# Reshaping a minibinder against a Mesorhizobium DNA-binding protein

The target was a DNA-binding protein from Mesorhizobium, possibly a single domain of it.

Target sequence: MKVKLSKISEAALAKLAVTEGSPYQLELSSKMLNSLVLRGLAVRDGETTGMTAQYTTTYKISESGEAALALVRGAKS

Starting binder, 88 residues: NAADLPPLSERDRRILAERMQRLAAELDREREPEVRDDVRQMREVIAGIDAWLAAGSKDRPEIERLAQRLFDLDKSRKRKLRRVRRRQ

Predicted complex (target, then binder):
Amino acid sequence: MKVKLSKISEAALAKLAVTEGSPYQLELSSKMLNSLVLRGLAVRDGETTGMTAQYTTTYKISESGEAALALVRGAKS
Amino acid sequence: NAADLPPLSERDRRILAERMQRLAAELDREREPEVRDDVRQMREVIAGIDAWLAAGSKDRPEIERLAQRLFDLDKSRKRKLRRVRRRQ
Repeated sequence: MKVKLSKISEAALAKLAVTEGSPYQLELSSKMLNSLVLRGLAVRDGETTGMTAQYTTTYKISESGEAALALVRGAKS
Repeated sequence: NAADLPPLSERDRRILAERMQRLAAELDREREPEVRDDVRQMREVIAGIDAWLAAGSKDRPEIERLAQRLFDLDKSRKRKLRRVRRRQ
């Protein structure tokens, strides 16, 4: 089964594979990060809304996110 | 609506304080003249956030306004820095 990731989603997931952090630290929108969480590709700790969440809510890649990234990268080769 | 958001948790207040401290340190190292005004304004907002934390952290709309302003100033600063780097 193919894993579908847009280029923007793949880039976001690649950032999470390198480091965890808040939307501010990652320079990623909360919308993008929260969509990855809904898909099981990332894990969130903190509030989902509000501007303070840009600094306080932390995201990291999940095991499924690492697998999805590897599959997408392998399919391109 | 900011007025409908719950008070910040102790965890979130602690993290916010830590992030503001780290950002202030980053701003202290910034030397680019084109972002001097952005840095000055960001320092003022950080001071406001620190004051909000010290005052009991009760006015949720106020901290949301301060965070929004800080976010916008930082985006402006980073855009200017990218422009300066391209001139090389």

All structures and effects here were computed, not measured by experiment.

The starting binder met the target mainly through its first and third helices. From helix 1, Arg11 paired with target Asp45, Ile15 rested on target Thr56, and Arg19 reached target Gln25. From helix 3, Arg60 paired with target Glu47, while the stretch from Ile63 to Phe71 lay along the target surface from Gly50 to Tyr55.

Each variant carried swaps in the binder and was compared with the reference, the best design up to that point, initially the starting binder.

## 1. L5A + R11V

Leu5, in a loop, grazed target Thr49 and Gly50. Arg11 formed a salt bridge with target Asp45 and hydrogen-bonded to its backbone. L5A + R11V was expected to lower affinity sharply, and the variant could not be placed reliably on the target. Valine has neither arginine's charge nor its reach, making R11V the likelier cause.

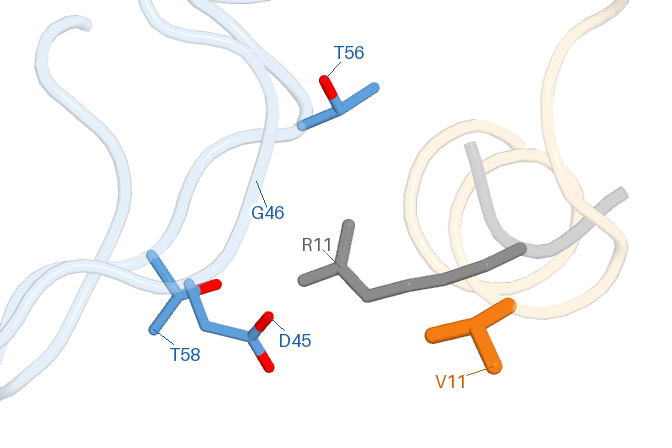
R11V near target Asp45, Gly46, Thr56 and Thr58, with the old side chain gray, the new one orange and target residues blue. These views use one predicted model apiece and draw its polar contacts as dashes; only those that persist from model to model count as bonds in the text.

## 2. D12S + F71I

Asp12 touched target Thr56 and lay near the like-charged target Glu47. Phe71 rested against target Met51 and Gln54, with a backbone hydrogen bond to target Tyr55. Predicted binding deteriorated greatly, leaving no dependable model of the complex. Branched isoleucine may be a poor substitute for a flat ring, though D12S could share the blame.

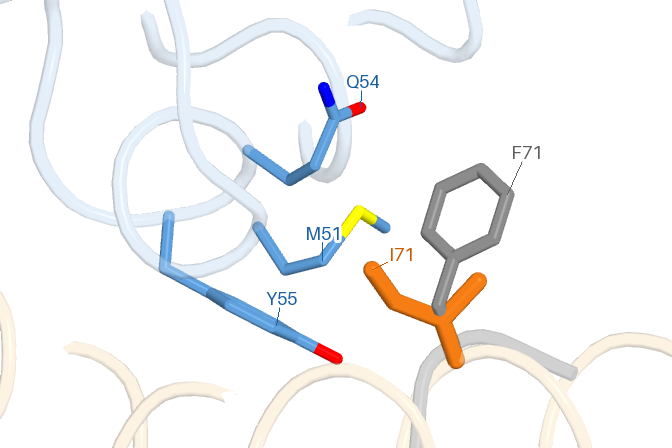
F71I beside target Met51, Gln54 and Tyr55.

## 3. E64L + F71H

Glu64 lay against target Gly50 and hydrogen-bonded to target Thr52 and the backbone of target Met51, the residue under Phe71. Modelled binding with E64L + F71H worsened markedly, and the binder's position became uncertain. Leucine's side chain cannot hydrogen-bond, and histidine offers the methionine a smaller, more polar ring. Either could have mattered.

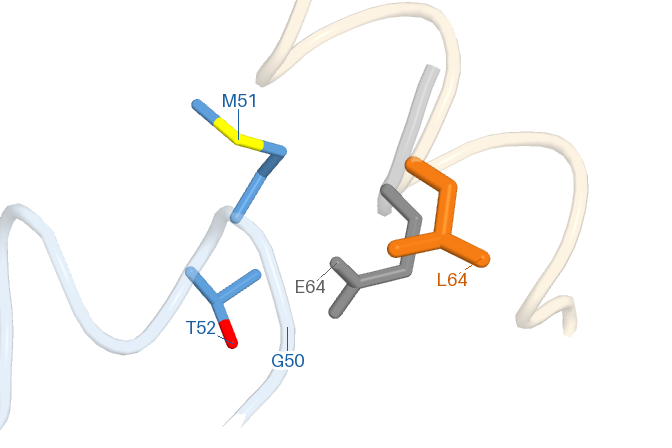
E64L near target Gly50, Met51 and Thr52, with the variant overlaid on the reference pose.

## 4. L5E + D12Q

Leu5 sat at the interface's rim, and Asp12 close to target Glu47. The variant was predicted to bind worse. Gln12 removed one charge repulsion but only skimmed the target, while Glu5 and Glu64 now lay near target Glu47. Binder Arg19 gained hydrogen bonds, yet Arg60, Ile63 and Ala67 lost contact with target Thr52. The repulsion seems merely to have moved, with helix 3 loosening too.

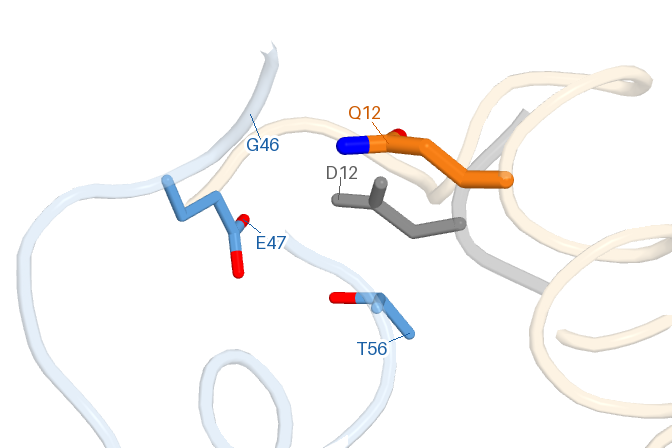
D12Q beside target Gly46, Glu47 and Thr56.

## 5. L8H + E64S

Loop residue Leu8 leaned on target Thr52, a hydrogen-bond partner of Glu64. These swaps were expected to reduce affinity severely, and no trustworthy binding arrangement emerged. Serine is polar but probably too short to reproduce glutamate's bonds, while histidine would alter a nonpolar contact on the same threonine.

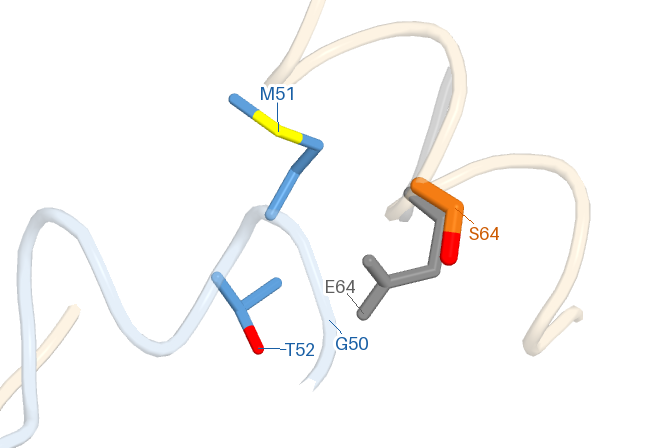
E64S near target Gly50, Met51 and Thr52, superposed on the reference pose.

## 6. R11T + R60K

Arg11 and Arg60 formed salt bridges with target Asp45 and Glu47 respectively, and Arg60 also hydrogen-bonded to target Thr52. Computed binding fell far below the reference, without a reliable pose. Lysine keeps the charge but lacks arginine's broad hydrogen-bonding head. It may still be tolerable, since removing Arg11 could explain the result alone.

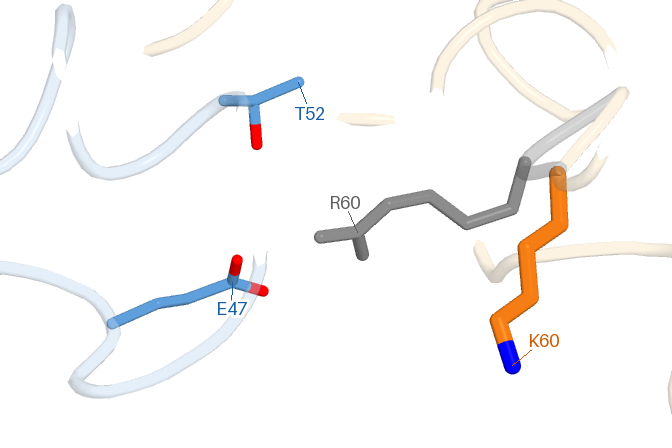
R60K near target Glu47 and Thr52, overlaid on the reference pose.

## 7. D74R + K78R

Late in helix 3, Asp74 brushed target Tyr24, and Lys78 brushed target Tyr24 and Glu27. Predicted binding with both arginines worsened greatly, and docking became uncertain. Such faint contacts do not explain the loss. Reversing the charge at 74 may have disturbed the binder's own arginine- and lysine-rich helix.

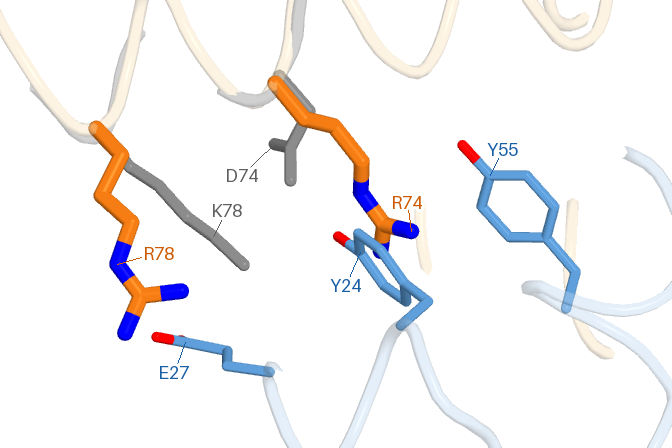
D74R and K78R near target Tyr24, Glu27 and Tyr55, superposed on the reference pose.

## 8. L5T + F71L

Leu5 lightly touched the target's Thr49–Gly50 loop, while Phe71 covered target Met51 and Gln54. This variant probably bound worse, according to the prediction. Leu71 contacted target Met51, Gln54 and Tyr55 but lacked the backbone hydrogen bond. Thr5 had no lasting contact, and binder Leu8 left target Thr52. Leucine apparently occupied the ring's site imperfectly, although the loop changes may also have contributed.

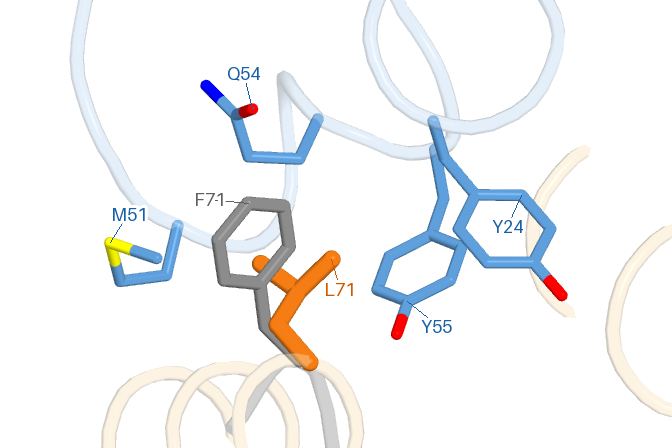
F71L among target Tyr24, Met51, Gln54 and Tyr55.

## 9. R11D + L70R

Arg11 was paired with target Asp45, and Leu70 lay against target Tyr55. The swaps were expected to lower affinity steeply, and the complex could not be modelled with confidence. Asp11 would set an acid opposite an acid, and Arg70 would bring charge into a hydrophobic contact. Both are plausible liabilities.

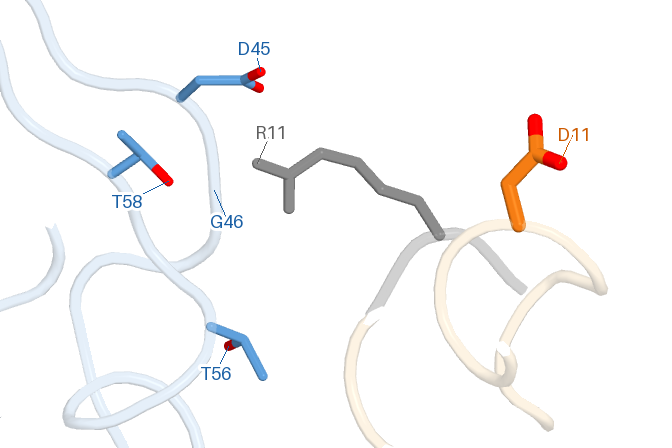
R11D near target Asp45, Gly46, Thr56 and Thr58, overlaid on the reference pose.

## 10. R19D + D74G

Arg19 lay against target Gln25 and hydrogen-bonded to it, while Asp74 just reached target Tyr24. Predicted binding deteriorated badly, with no settled placement. Glycine tends to destabilize helices, and aspartate is also a poor helix former, so the trouble may have lain in the binder's structure.

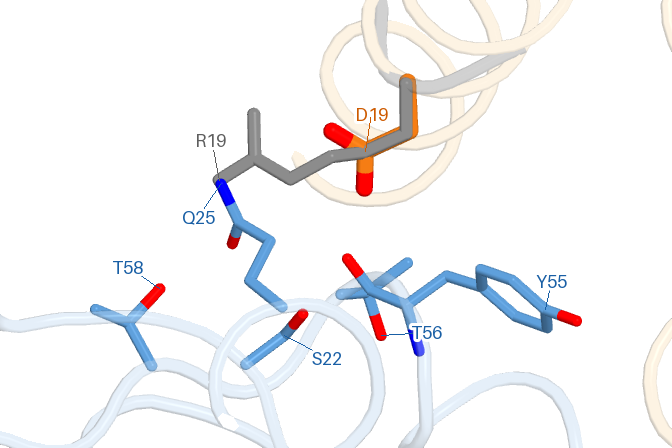
R19D near target Ser22, Gln25, Tyr55, Thr56 and Thr58, superposed on the reference pose.

## 11. L70M + D74V

Leu70 and Asp74, a helical turn apart, faced target Tyr55 and Tyr24 respectively. Modelled binding worsened substantially, again without a dependable pose. Methionine is usually a mild replacement for leucine, so suspicion falls on D74V, which removed a charge and put a β-branched residue in a helix. The contacts cannot settle this.

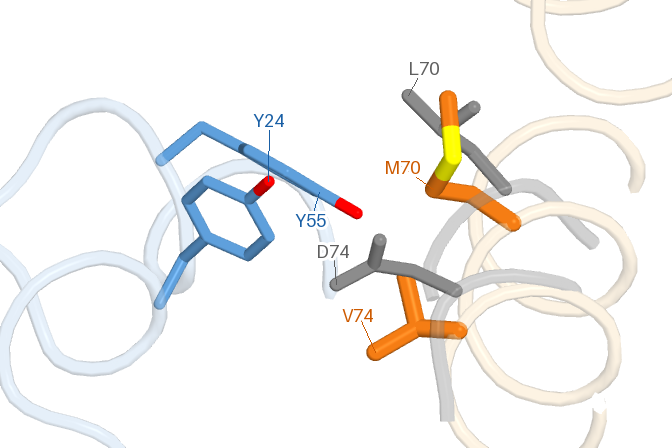
L70M and D74V near target Tyr24 and Tyr55, overlaid on the reference pose.

## 12. L5K + M20P

Leu5 skirted target Thr49 and Gly50, and Met20 in helix 1 rested on target Tyr55. The variant was predicted to bind less well. Lys5 only grazed target Glu47 and its neighbors, and Pro20 lost steady contact. Binder Arg11 and Ala67 gained contacts, but Glu64 shifted off target Gly50 and near target Glu47. Proline, which breaks a helix's backbone hydrogen bonding, was the likelier problem.

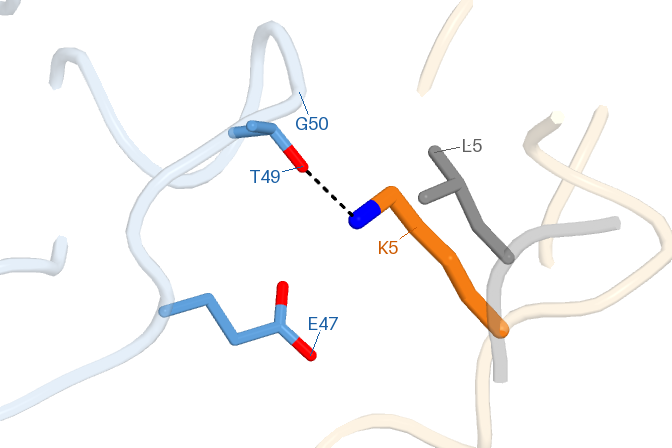
L5K beside target Glu47, Thr49 and Gly50.

## 13. E64K + D74A

Glu64 hydrogen-bonded to target Met51 and Thr52, whereas Asp74 made only glancing contact with target Tyr24. The pair was expected to weaken affinity greatly, and the pose was unreliable. Lysine cannot accept hydrogen bonds as glutamate does, which fits the earlier results at 64, but removing the acid at 74 had also accompanied large losses.

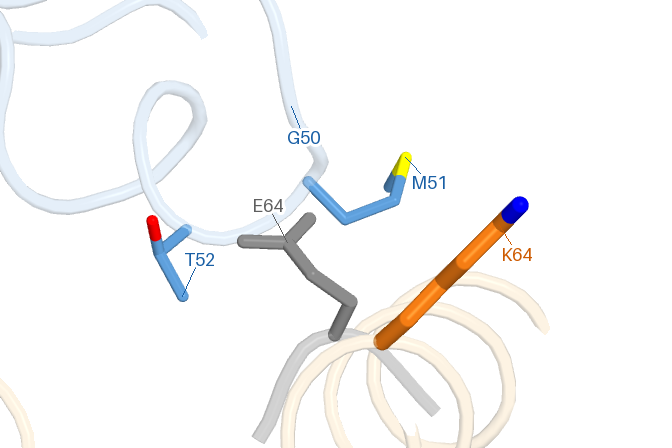
E64K near target Gly50, Met51 and Thr52, superposed on the reference pose.

## 14. F71Y + D74E

Phe71 covered target Met51 and Gln54, with Asp74 at the edge of target Tyr24. Predicted binding held roughly steady, and the reference was retained. Tyr71 reproduced phenylalanine's contacts, and the longer Glu74 lay against target Tyr24 and hydrogen-bonded to it, while binder Leu8 lost target Thr52. Keeping both the six-membered ring and the acid seems to have preserved the fit.

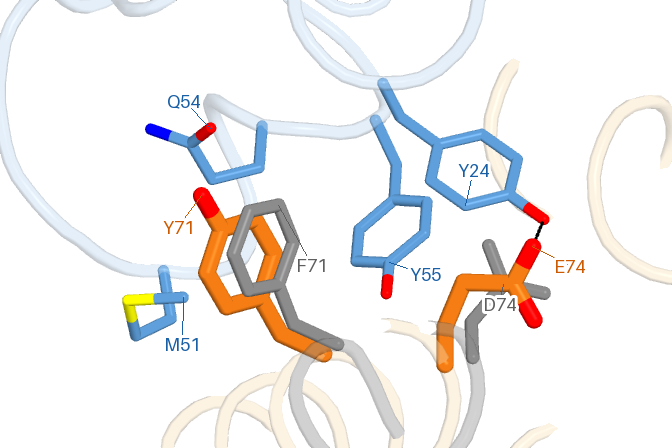
F71Y and D74E among target Tyr24, Met51, Gln54 and Tyr55.

## 15. L23I + E62V

Leu23 in helix 1 lightly touched target Tyr24, and Glu62 in helix 3 had no lasting target contact. Computed binding improved, and this variant became the reference. Ile23 nestled against target Tyr24 and Tyr55, and binder Arg19 also settled on that Tyr55. Closer packing on the tyrosines may have helped, but so may an indirect effect of Val62, which stayed off the target.

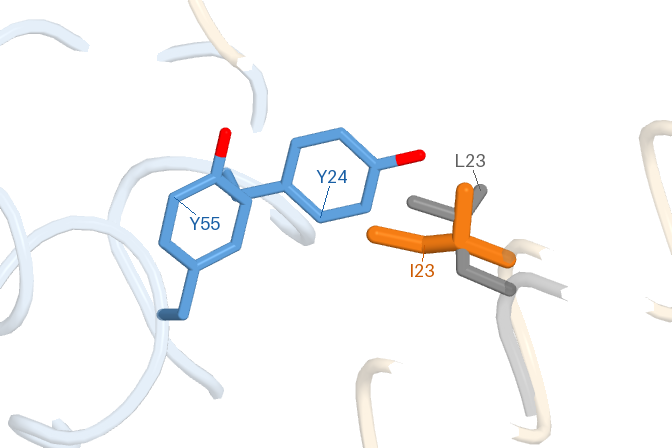
L23I beside target Tyr24 and Tyr55.

## 16. R19A + R22H

Arg19 now contacted and hydrogen-bonded to both target Gln25 and Tyr55, while Arg22 had no steady partner on the target. The variant was predicted to bind better, and both swaps were carried forward. Ala19 only skimmed target Tyr55, and His22 target Tyr24, so the contacts do not explain the gain. Shedding long, flexible arginines may have eased the fit, and Arg19's hydrogen bonds appeared dispensable.

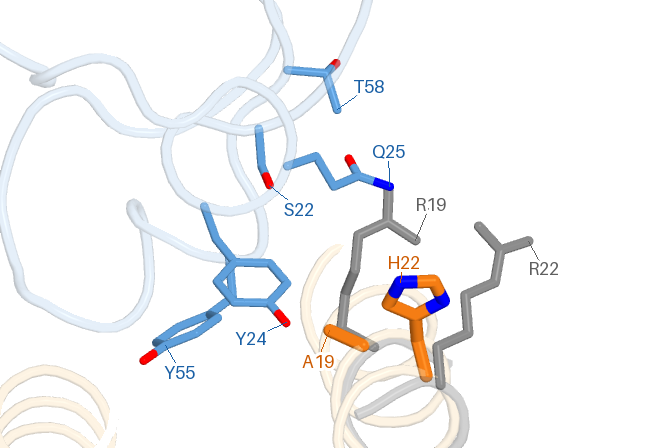
R19A and R22H near target Ser22, Tyr24, Gln25, Tyr55 and Thr58.

## 17. I23L + M42L

Ile23 lay against target Tyr24 and Tyr55, and Met42 in helix 2 made no steady target contact. These swaps, the first restoring the original leucine, were expected to raise affinity and gave the new reference.

Leu23 made a backbone hydrogen bond to target Tyr24, binder His22 hydrogen-bonded to the same tyrosine, and Ala19 settled against both tyrosines. Binder Leu16 lost target Thr56, and Glu26 lost its bond to target Tyr24. Helix 1 apparently reseated itself, perhaps aided by Leu42 acting within the binder. Isoleucine at 23 was thus not needed in this setting.

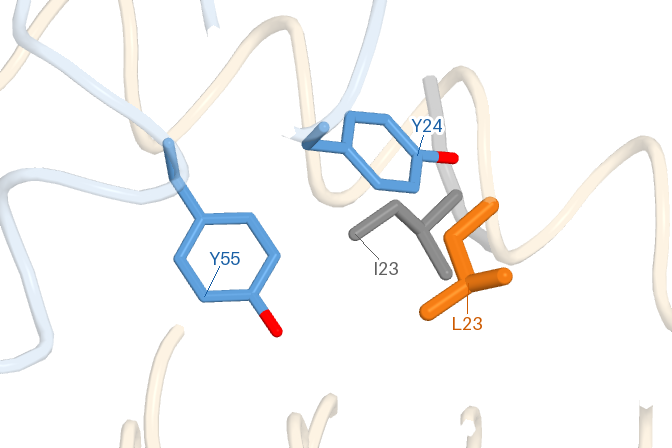
I23L beside target Tyr24 and Tyr55.

## 18. R11L + L16V

Arg11 by now hydrogen-bonded to target Thr58 and the backbone of target Thr56, besides holding target Asp45. Leu16 rested on target Tyr55. Predicted binding deteriorated sharply. Leu11 kept no steady contact, and the shorter Val16 merely brushed target Thr56. Losing arginine's polar network probably dominated, in line with every other replacement at 11.

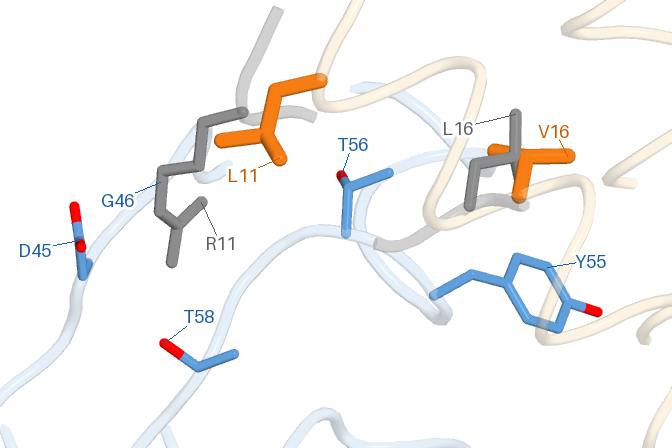
R11L and L16V near target Asp45, Gly46, Tyr55, Thr56 and Thr58.

## 19. A19R + F71K

Ala19 sat against target Tyr24 and Tyr55, and Phe71 against target Met51 and Gln54. Modelled binding with A19R + F71K worsened greatly. Arg19 regained its hydrogen bonds to target Gln25 and Tyr55, but binder His22 lost target Tyr24, and Arg11 lost its bond to target Thr58. Lys71 kept target Met51 and the backbone bond but lost target Gln54. The bulky arginine may have displaced helix 1, while lysine probably replaced the ring poorly.

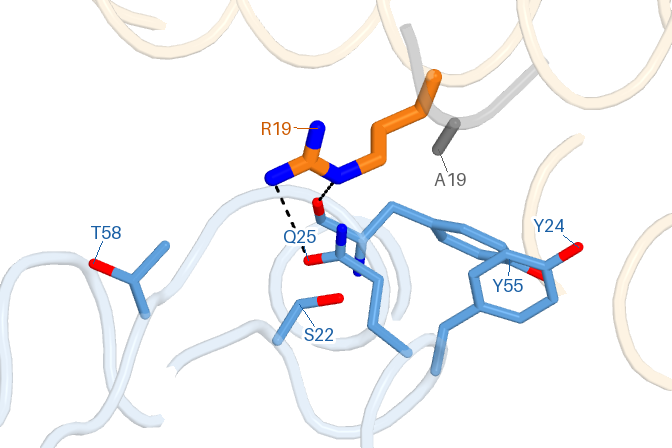
A19R near target Ser22, Tyr24, Gln25, Tyr55 and Thr58.

## The resulting design

Variant 17 was the best overall, differing from the start by R19A + R22H + M42L + E62V. It was predicted to bind far better than the starting binder, with a confidently modelled interface.

Final sequence: NAADLPPLSERDRRILAEAMQHLAAELDREREPEVRDDVRQLREVIAGIDAWLAAGSKDRPVIERLAQRLFDLDKSRKRKLRRVRRRQ

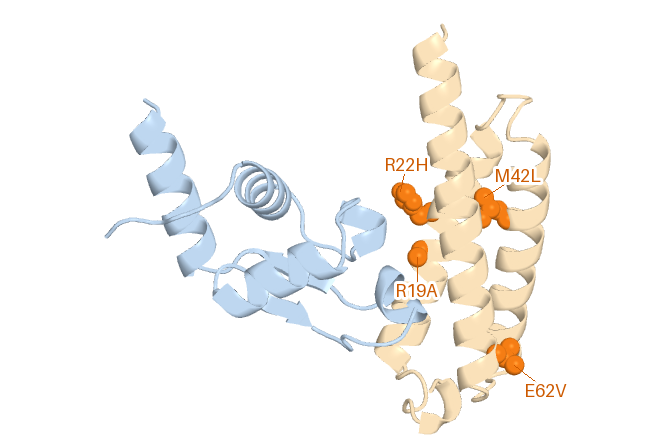
The final complex, with the target pale blue, the binder pale orange and side chains that differ from the start as orange spheres.

## What this target wants

Since swaps always came in pairs, preferences at single positions remain inferences. The predictions favor meeting the target's acidic Asp45 and Glu47 with binder Arg11 and Arg60, the evidence being strongest for Arg11. They favor glutamate at binder position 64 to hydrogen-bond with target Met51 and Thr52, and phenylalanine or tyrosine at 71 to cover target Met51 and Gln54.

Around target Tyr24 and Tyr55, they favor a small residue at binder position 19, histidine at 22, and leucines at 16, 23 and 70, with aspartate or glutamate at 74. Binder Leu8, Ile15, Ile63 and Ala67 supply nonpolar packing on target Thr52 and Thr56. Leu42 and Val62 accompanied predicted gains without steady target contact.

The predictions disfavor removing Arg11, Glu64, the ring at 71 or the acid at 74, adding negative charge near target Glu47, and placing proline or glycine within the contacting helices.